Mutating a nanobody against a bacterial DUF2442 domain-containing protein

The target is a bacterial DUF2442 domain-containing protein: MDVLHVSVLPDFILRLDYANGEQRQFDMKPLLQMSPWNRIAAPERFEKAYIDYGTVVWPGNIDIAPETLYADSIPLPRPSGQRVSA

The starting nanobody, numbered sequentially along its chain: EVQLVESGGGLVQPGGSLTLSCAASGFTISTYFMAWYRQAPGKKRELVAGVMRWGMTGYMDSVKGRFTISRDNAKNSVYLQMNSLRAEDTAVYYCAAINLITGEIDYWGQGTLVTVSS

Predicted starting complex, target first:
Amino acid sequence: MDVLHVSVLPDFILRLDYANGEQRQFDMKPLLQMSPWNRIAAPERFEKAYIDYGTVVWPGNIDIAPETLYADSIPLPRPSGQRVSA
Amino acid sequence: EVQLVESGGGLVQPGGSLTLSCAASGFTISTYFMAWYRQAPGKKRELVAGVMRWGMTGYMDSVKGRFTISRDNAKNSVYLQMNSLRAEDTAVYYCAAINLITGEIDYWGQGTLVTVSS
Repeated sequence: MDVLHVSVLPDFILRLDYANGEQRQFDMKPLLQMSPWNRIAAPERFEKAYIDYGTVVWPGNIDIAPETLYADSIPLPRPSGQRVSA
Repeated sequence: EVQLVESGGGLVQPGGSLTLSCAASGFTISTYFMAWYRQAPGKKRELVAGVMRWGMTGYMDSVKGRFTISRDNAKNSVYLQMNSLRAEDTAVYYCAAINLITGEIDYWGQGTLVTVSS
């Protein structure tokens, strides 16, 4: 499942928006004490996350597999009733 | 039944090397963040190294440059190469399968003792 959008939230949390309308949170903190993810453990580096190859990437060729982001994230509650669609 | 079984521990002199192995049965490691932990007498169990399912590795600073973690998903196994061993590396070493969704360890091995005699 490709990630369409990434947003950086406080406390090293990624908000992930998928093309199927799912929104998920991934907590990077369990990884940040170890090299190499400790290289993005500063807010100014962490906030430089972007989408490439359908996943989240940081400068310095630090990435995380798209399957991991989907499989190991927590789904956010869908905004039920907000989208009264046609 | 689900098991993680460590092997390769033993007695080694300071400066020596040792390879630990961890074989999984009853589940596949392919979806897990696999890690080695260690526990010295009277201390808390602590993380040593981890390897993601895509092969990317992470190390605590205390072992970086001396230890190398690897995985072989086809053999359902994880390894820890330990070089330049020191007395402070003496511990029971445990293999663990970490579920990154929950942040919890779903499976622990029985542990293998490494003793670095000074």

All structures and binding outcomes here are computed predictions, and none comes from an assay.

The first mutant is Trp54Ala, in the nanobody's CDR2, where the tryptophan rests against target Glu67. Predicted affinity is higher than for the starting design. Alanine still reaches Glu67, binder Met52 gains target Phe26 and Asp72, and binder Arg53 trades its salt bridge with Asp72 for a hydrogen bond to the backbone of target Ala71. Binder Phe33 loses target Met34. Removing the bulky ring probably lets the loop settle differently, and this mutant becomes the reference, the design to build on and compare against.

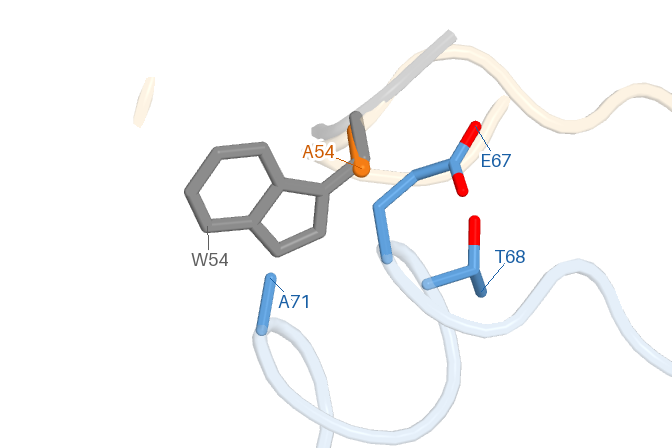
Trp54Ala, with the old binder laid onto the new pose, showing the old side chain in gray, the new one in orange and target Glu67, Thr68 and Ala71 in blue. Only one of the repeated predictions is pictured each time, with dashes for its possible hydrogen bonds; the description keeps to bonds found in a majority of the models.

Met56Asn and Leu100Glu come together. In CDR2, Met56 lies against target Leu31, Trp37, Ile64 and Thr68, while Leu100 in CDR3 touches target Asp72. The calculation strongly disfavors the pair and gives no reliable pose. A polar amide on a mostly hydrophobic patch could be responsible, as could a negative charge beside an aspartate.

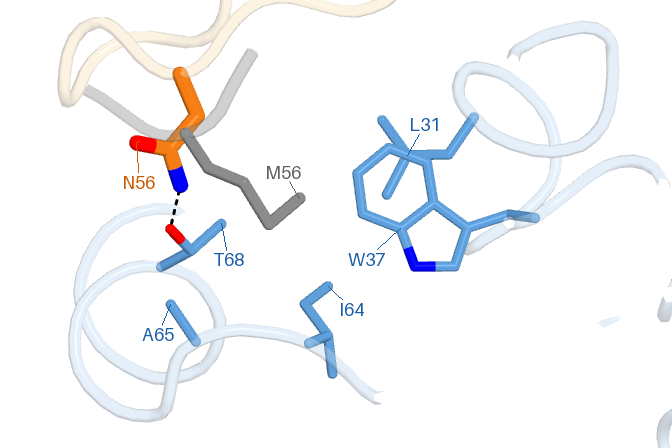
Met56Asn with target Leu31, Trp37, Ile64, Ala65 and Thr68.

Met56Leu changes that same methionine alone, keeping it hydrophobic. This mutant is inferior to the reference by the score. Leucine retains target Trp37, Ile64 and Thr68 but misses Leu31, which suggests that the patch needs the reach and flexibility of an unbranched chain as well as hydrophobicity.

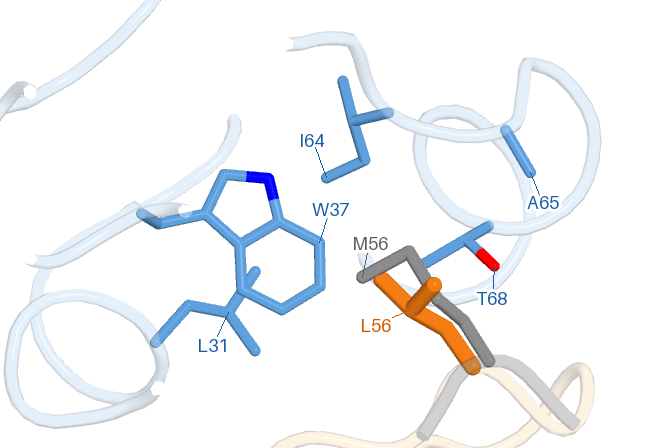
Met56Leu with target Leu31, Trp37, Ile64, Ala65 and Thr68.

Gly58Phe puts a ring on a CDR2 glycine that only grazes target Met34, Ser35 and Trp37. Predicted affinity is far lower, and the complex cannot be modelled with confidence. The backbone here probably runs too close to the target to leave room for a large side chain.

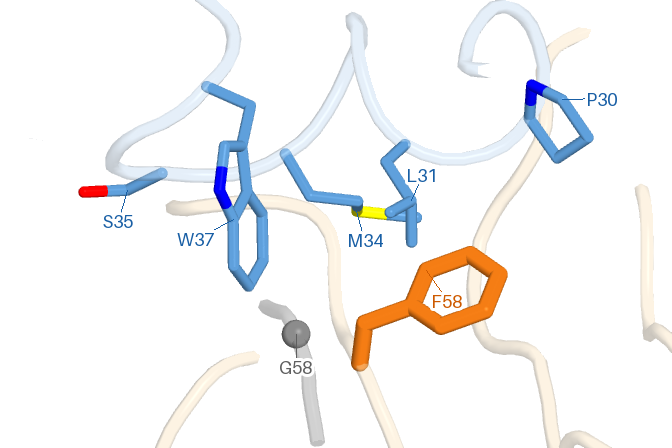
Gly58Phe with target Pro30, Leu31, Met34, Ser35 and Trp37.

Next door, Tyr59Leu alters a residue whose backbone forms a hydrogen bond with the backbone of target Ser35. The mutation is predicted to weaken binding. That bond survives with leucine, so the contacts do not explain the loss.

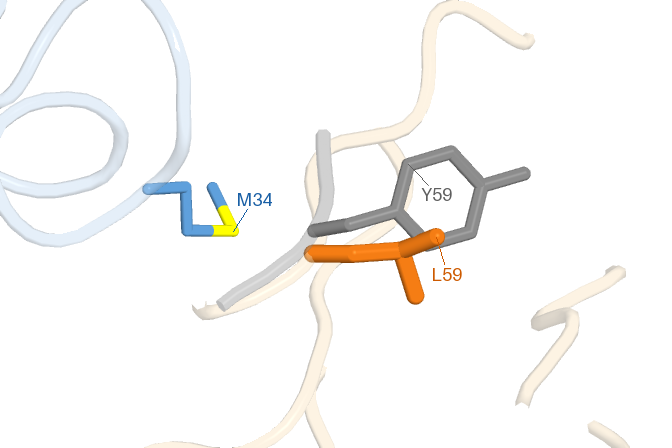
Tyr59Leu near target Met34.

Arg53Lys is paired with Tyr59Ile. Arg53 hydrogen bonds to the backbone of target Ala71, lies against target Asp72 and bonds to it through its own backbone, while Tyr59 has its main-chain link to target Ser35. The score is about level, and the reference stays. All these contacts persist, so lysine seems able to stand in for arginine. Why isoleucine at 59 passes in this pair when leucine alone does not is unclear.

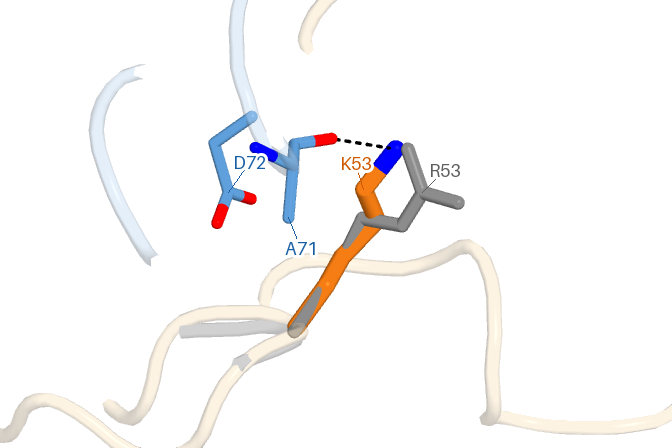
Arg53Lys with target Ala71 and Asp72.

In CDR3, Gly103Val replaces a glycine that has no consistent contact with the target. The calculation favors this mutant. Valine reaches target Asp27 and Pro30, probably adding a small nonpolar contact surface where glycine offers none. Val103 joins Ala54 in the reference.

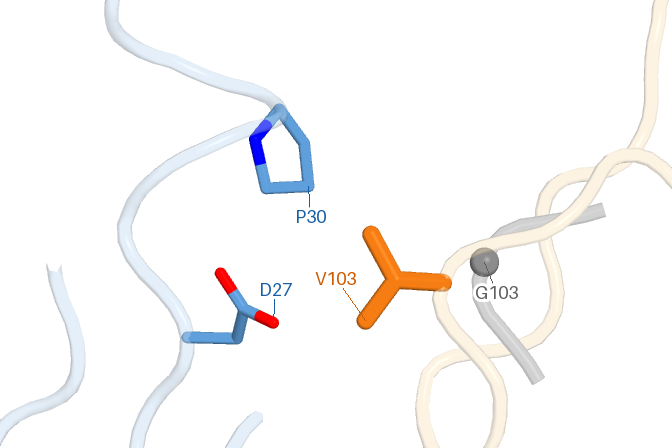
Gly103Val with target Asp27 and Pro30.

Phe33Tyr adds a hydroxyl to the CDR1 ring that sits on target Pro30. Predicted affinity is essentially unchanged, and the mutation is not kept. Tyrosine holds the same contact and adds a hydrogen bond to the Pro30 backbone. That bond may only repay the cost of taking both partners away from water.

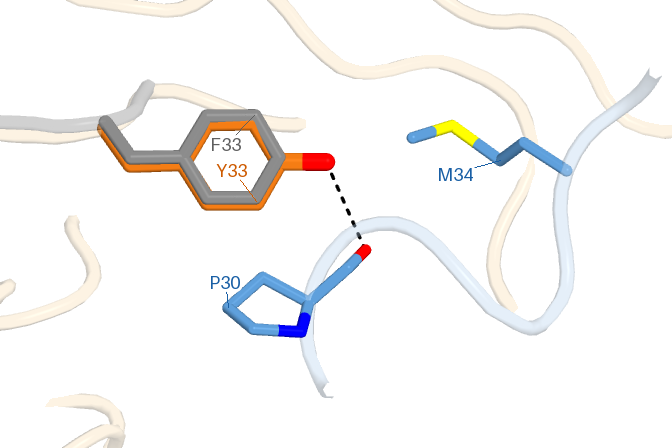
Phe33Tyr with target Pro30 and Met34.

Gly58Phe now appears with Tyr59Met, changing both the glycine that skims target Met34, Ser35 and Trp37 and the tyrosine linked to the Ser35 backbone. The double mutant is far inferior by the score, with no dependable binding mode. Since Gly58Phe does the same alone, crowding at 58 is the likely cause, and little can be said about methionine at 59.

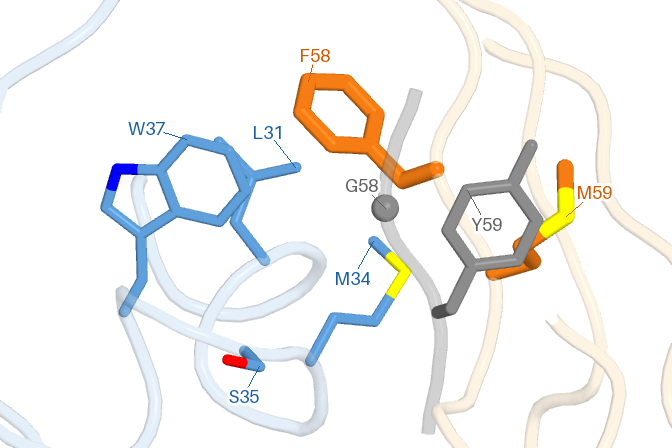
Gly58Phe and Tyr59Met with target Leu31, Met34, Ser35 and Trp37.

Another mutant combines Met52Leu with Val103Ser. Met52 in CDR2 contacts target Phe26, Leu31, Thr68 and Asp72, and Val103 covers target Asp27 and Pro30. Together the mutations are predicted to weaken binding greatly. Leucine loses Phe26, serine exchanges the valine's packing for a hydrogen bond to Asp27, and binder Met56 comes off Leu31. Reduced nonpolar contact is a plausible reason, though it cannot be assigned to either mutation alone.

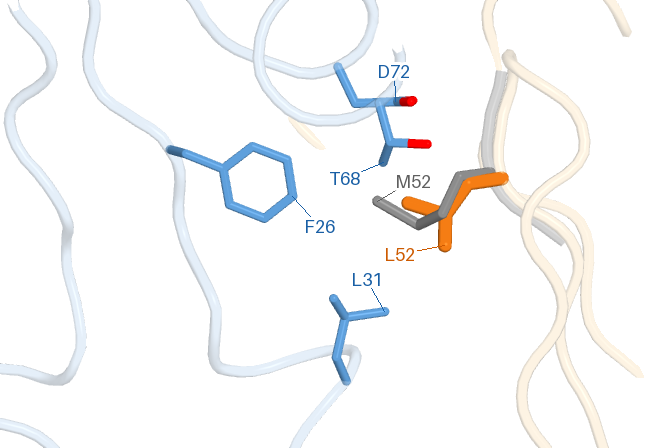
Met52Leu with target Phe26, Leu31, Thr68 and Asp72.

Phe33Met and Leu100Phe change the residues resting on target Pro30 and Asp72, respectively. This pair is superior by the score, and both enter the reference. Each new side chain keeps its predecessor's partner, while binder Met52 loses target Phe26. The contacts reveal neither why the pair helps nor which mutation matters more.

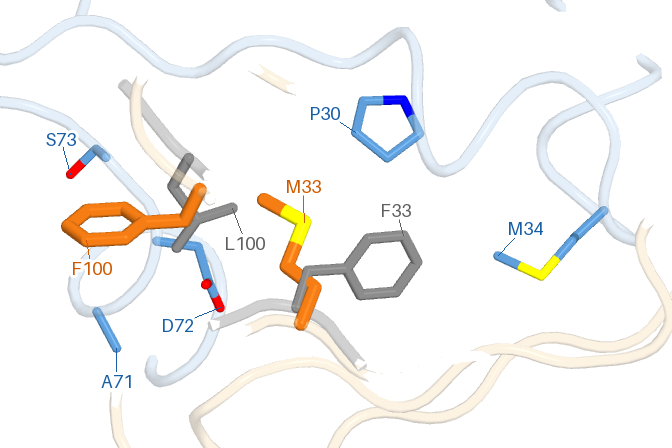
Leu100Phe and Phe33Met with target Pro30, Met34, Ala71, Asp72 and Ser73.

Arg53His and Ala54Glu alter neighbors in CDR2, the arginine bonded to target Ala71 and Asp72 and the alanine touching target Glu67. Predicted affinity is much lower. Histidine contacts and hydrogen bonds to Asp72, but both of the earlier bonds involving backbone are gone, and glutamate lies on Ala71. Binder Phe100 gains target Phe26 and Pro30, while binder Met56 loses target Ala65. An acid near Glu67 and Asp72 may be repelled and displace the loop, although histidine could share the blame.

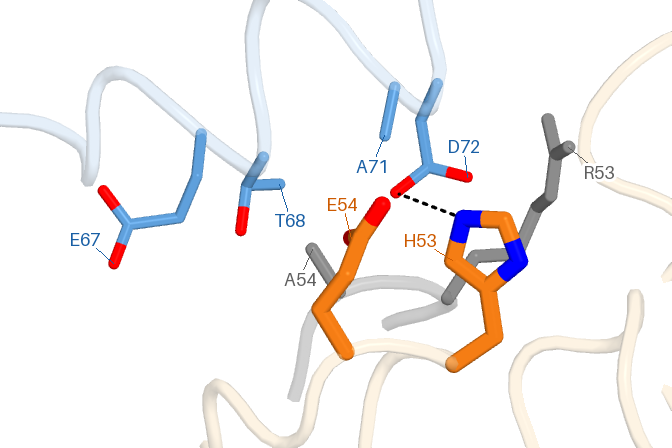
Ala54Glu and Arg53His with target Glu67, Thr68, Ala71 and Asp72.

Phe100Met replaces the CDR3 ring lying against target Asp72. It is predicted to strengthen binding and is carried into the reference. Methionine touches target Pro30 as well as Asp72, and binder Arg53 now also packs against target Ala71, although framework Leu47 of the binder loses target Gln33. A flexible chain seems to follow this surface better than a rigid ring.

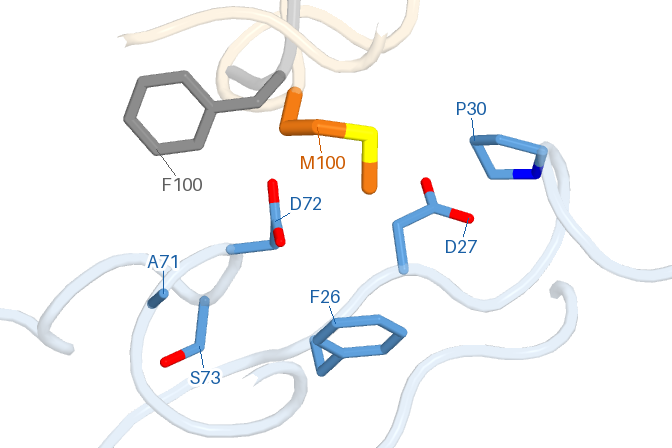
Phe100Met amid target residues including Phe26, Pro30, Ala71 and Asp72.

Gly50Trp comes with Val103Ile. Gly50 in CDR2 makes only slight contact with target Met34, and Val103 sits on target Asp27 and Pro30. The mutant is heavily disfavored by the calculation, which cannot place it confidently on the target. A clash from tryptophan is the likelier explanation, as it is much the larger change, but the extra carbon at 103 is not tested separately.

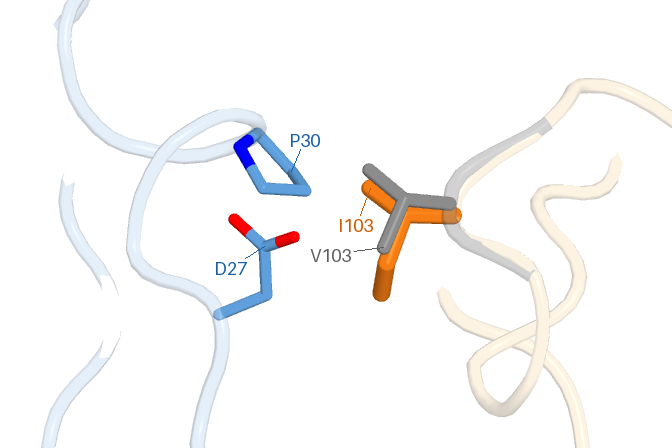
Val103Ile with target Asp27 and Pro30, the mutant laid onto the earlier design's pose.

Thr57Ile removes the hydroxyl from a CDR2 residue that just brushes target Trp37. The calculation has no real preference, so threonine stays. Isoleucine's contact is equally marginal, suggesting that this side chain lies mostly outside the interface.

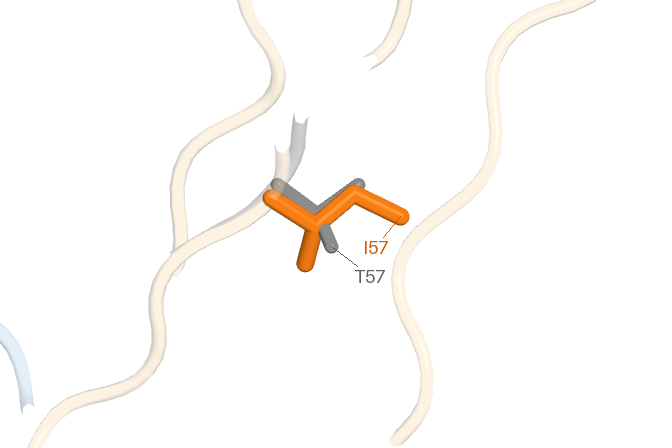
Thr57Ile, with no target residue close enough to be drawn.

Ala54Asn puts an amide in place of the methyl group beside target Glu67. By the score, it is far inferior to the reference. Asparagine contacts target Thr68 and hydrogen bonds to it, but binder Arg53 loses its backbone bond to target Asp72 and binder Met56 loses target Ala65. As with tryptophan, and perhaps glutamate, a residue larger than alanine appears to disturb how its neighbors sit.

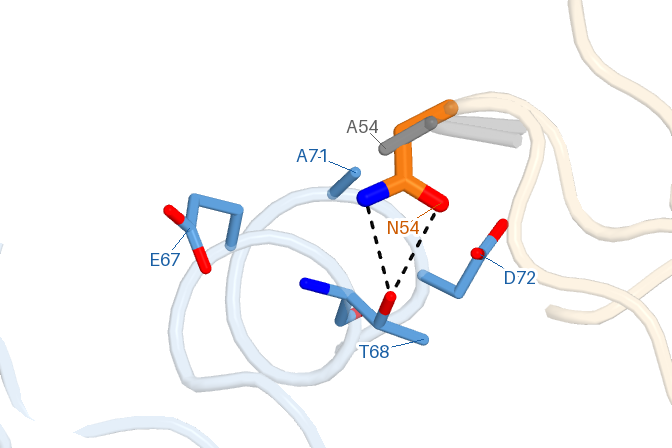
Ala54Asn with target Glu67, Thr68, Ala71 and Asp72.

Arg53Leu takes the charge off the residue that packs against and hydrogen bonds to target Ala71 and Asp72. Predicted affinity stays about the same, and the reference keeps arginine. Leucine gives up the bond to Ala71 but preserves the packing and the backbone bond to Asp72. Those features apparently count for more than a positive charge, even beside an aspartate.

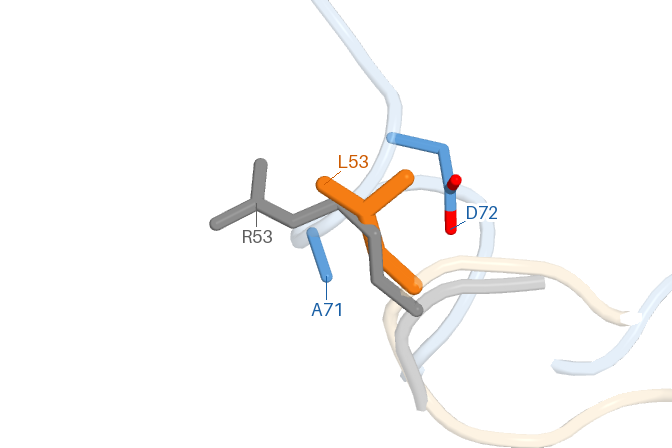
Arg53Leu with target Ala71 and Asp72.

Thr57Asp introduces an acid where threonine lightly touches target Trp37. The score hardly moves, and the mutation is not adopted. Aspartate makes the same faint contact, and tolerance of both an acid and a hydrophobe fits a side chain facing solvent.

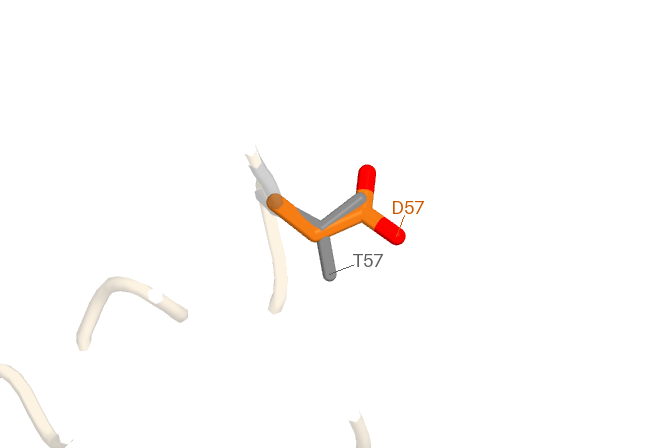
Thr57Asp, with no target residue near enough to show.

Met56Trp places an indole where methionine spans target Leu31, Trp37, Ile64, Ala65 and Thr68. This is predicted to weaken binding sharply. Tryptophan keeps only Trp37 and Ala65, and binder Arg53 no longer packs against target Ala71. The ring is probably too broad and stiff to fit where methionine does.

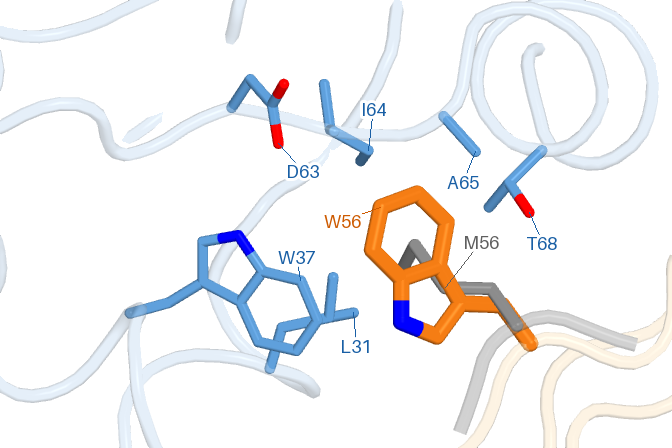
Met56Trp with target Leu31, Trp37, Asp63, Ile64, Ala65 and Thr68.

The best design overall carries Phe33Met, Trp54Ala, Leu100Met and Gly103Val. It is far superior to the start by the score, and its interface is predicted with confidence.

Its sequence is: EVQLVESGGGLVQPGGSLTLSCAASGFTISTYMMAWYRQAPGKKRELVAGVMRAGMTGYMDSVKGRFTISRDNAKNSVYLQMNSLRAEDTAVYYCAAINMITVEIDYWGQGTLVTVSS

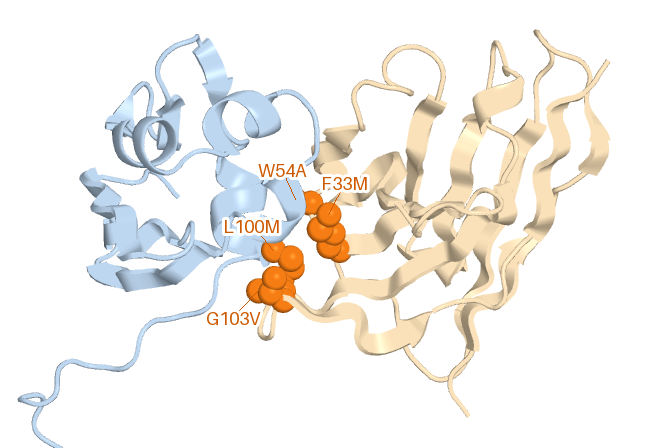
The whole final complex, with the target in pale blue, the binder in pale orange and the side chains that differ from the start as orange spheres.

Against this target, the predictions favor flexible nonpolar side chains at the main packing sites. In CDR2, binder Met56 covers target Leu31, Trp37, Ile64, Ala65 and Thr68, and neither leucine nor tryptophan matches it. Binder Met52 lies on target Leu31, Thr68 and Asp72, though its replacement is tested only in a pair. In CDR3, methionine at 100 is favored for spanning target Pro30 and Asp72, and valine at 103 for covering target Asp27 and Pro30. Binder Met33 also meets Pro30, but its own contribution is not isolated.

The calculation also favors a small residue at binder position 54, where alanine does best, and retaining the glycine at 58 and probably the one at 50. The backbones of binder residues 53 and 59 hydrogen bond to target Asp72 and Ser35, respectively. Position 53 accepts leucine as readily as arginine, tyrosine is the safest choice at 59, and 57 is permissive. The final model also has binder Ile101 on target Ile74, and the binder's framework residues Leu47, Met60, Asp61 and Lys64 along target Gln33, Met34, Ser35 and Asn38, though no mutant tests these positions.

The predictions argue against large rings at binder positions 54, 56, 58 and probably 50. Polar or acidic replacements at 54, 56, 100 and 103 also look unfavorable, although only Ala54Asn is tested alone. A new hydrogen bond is not reason enough for a mutation here, especially if it costs existing packing or a backbone bond.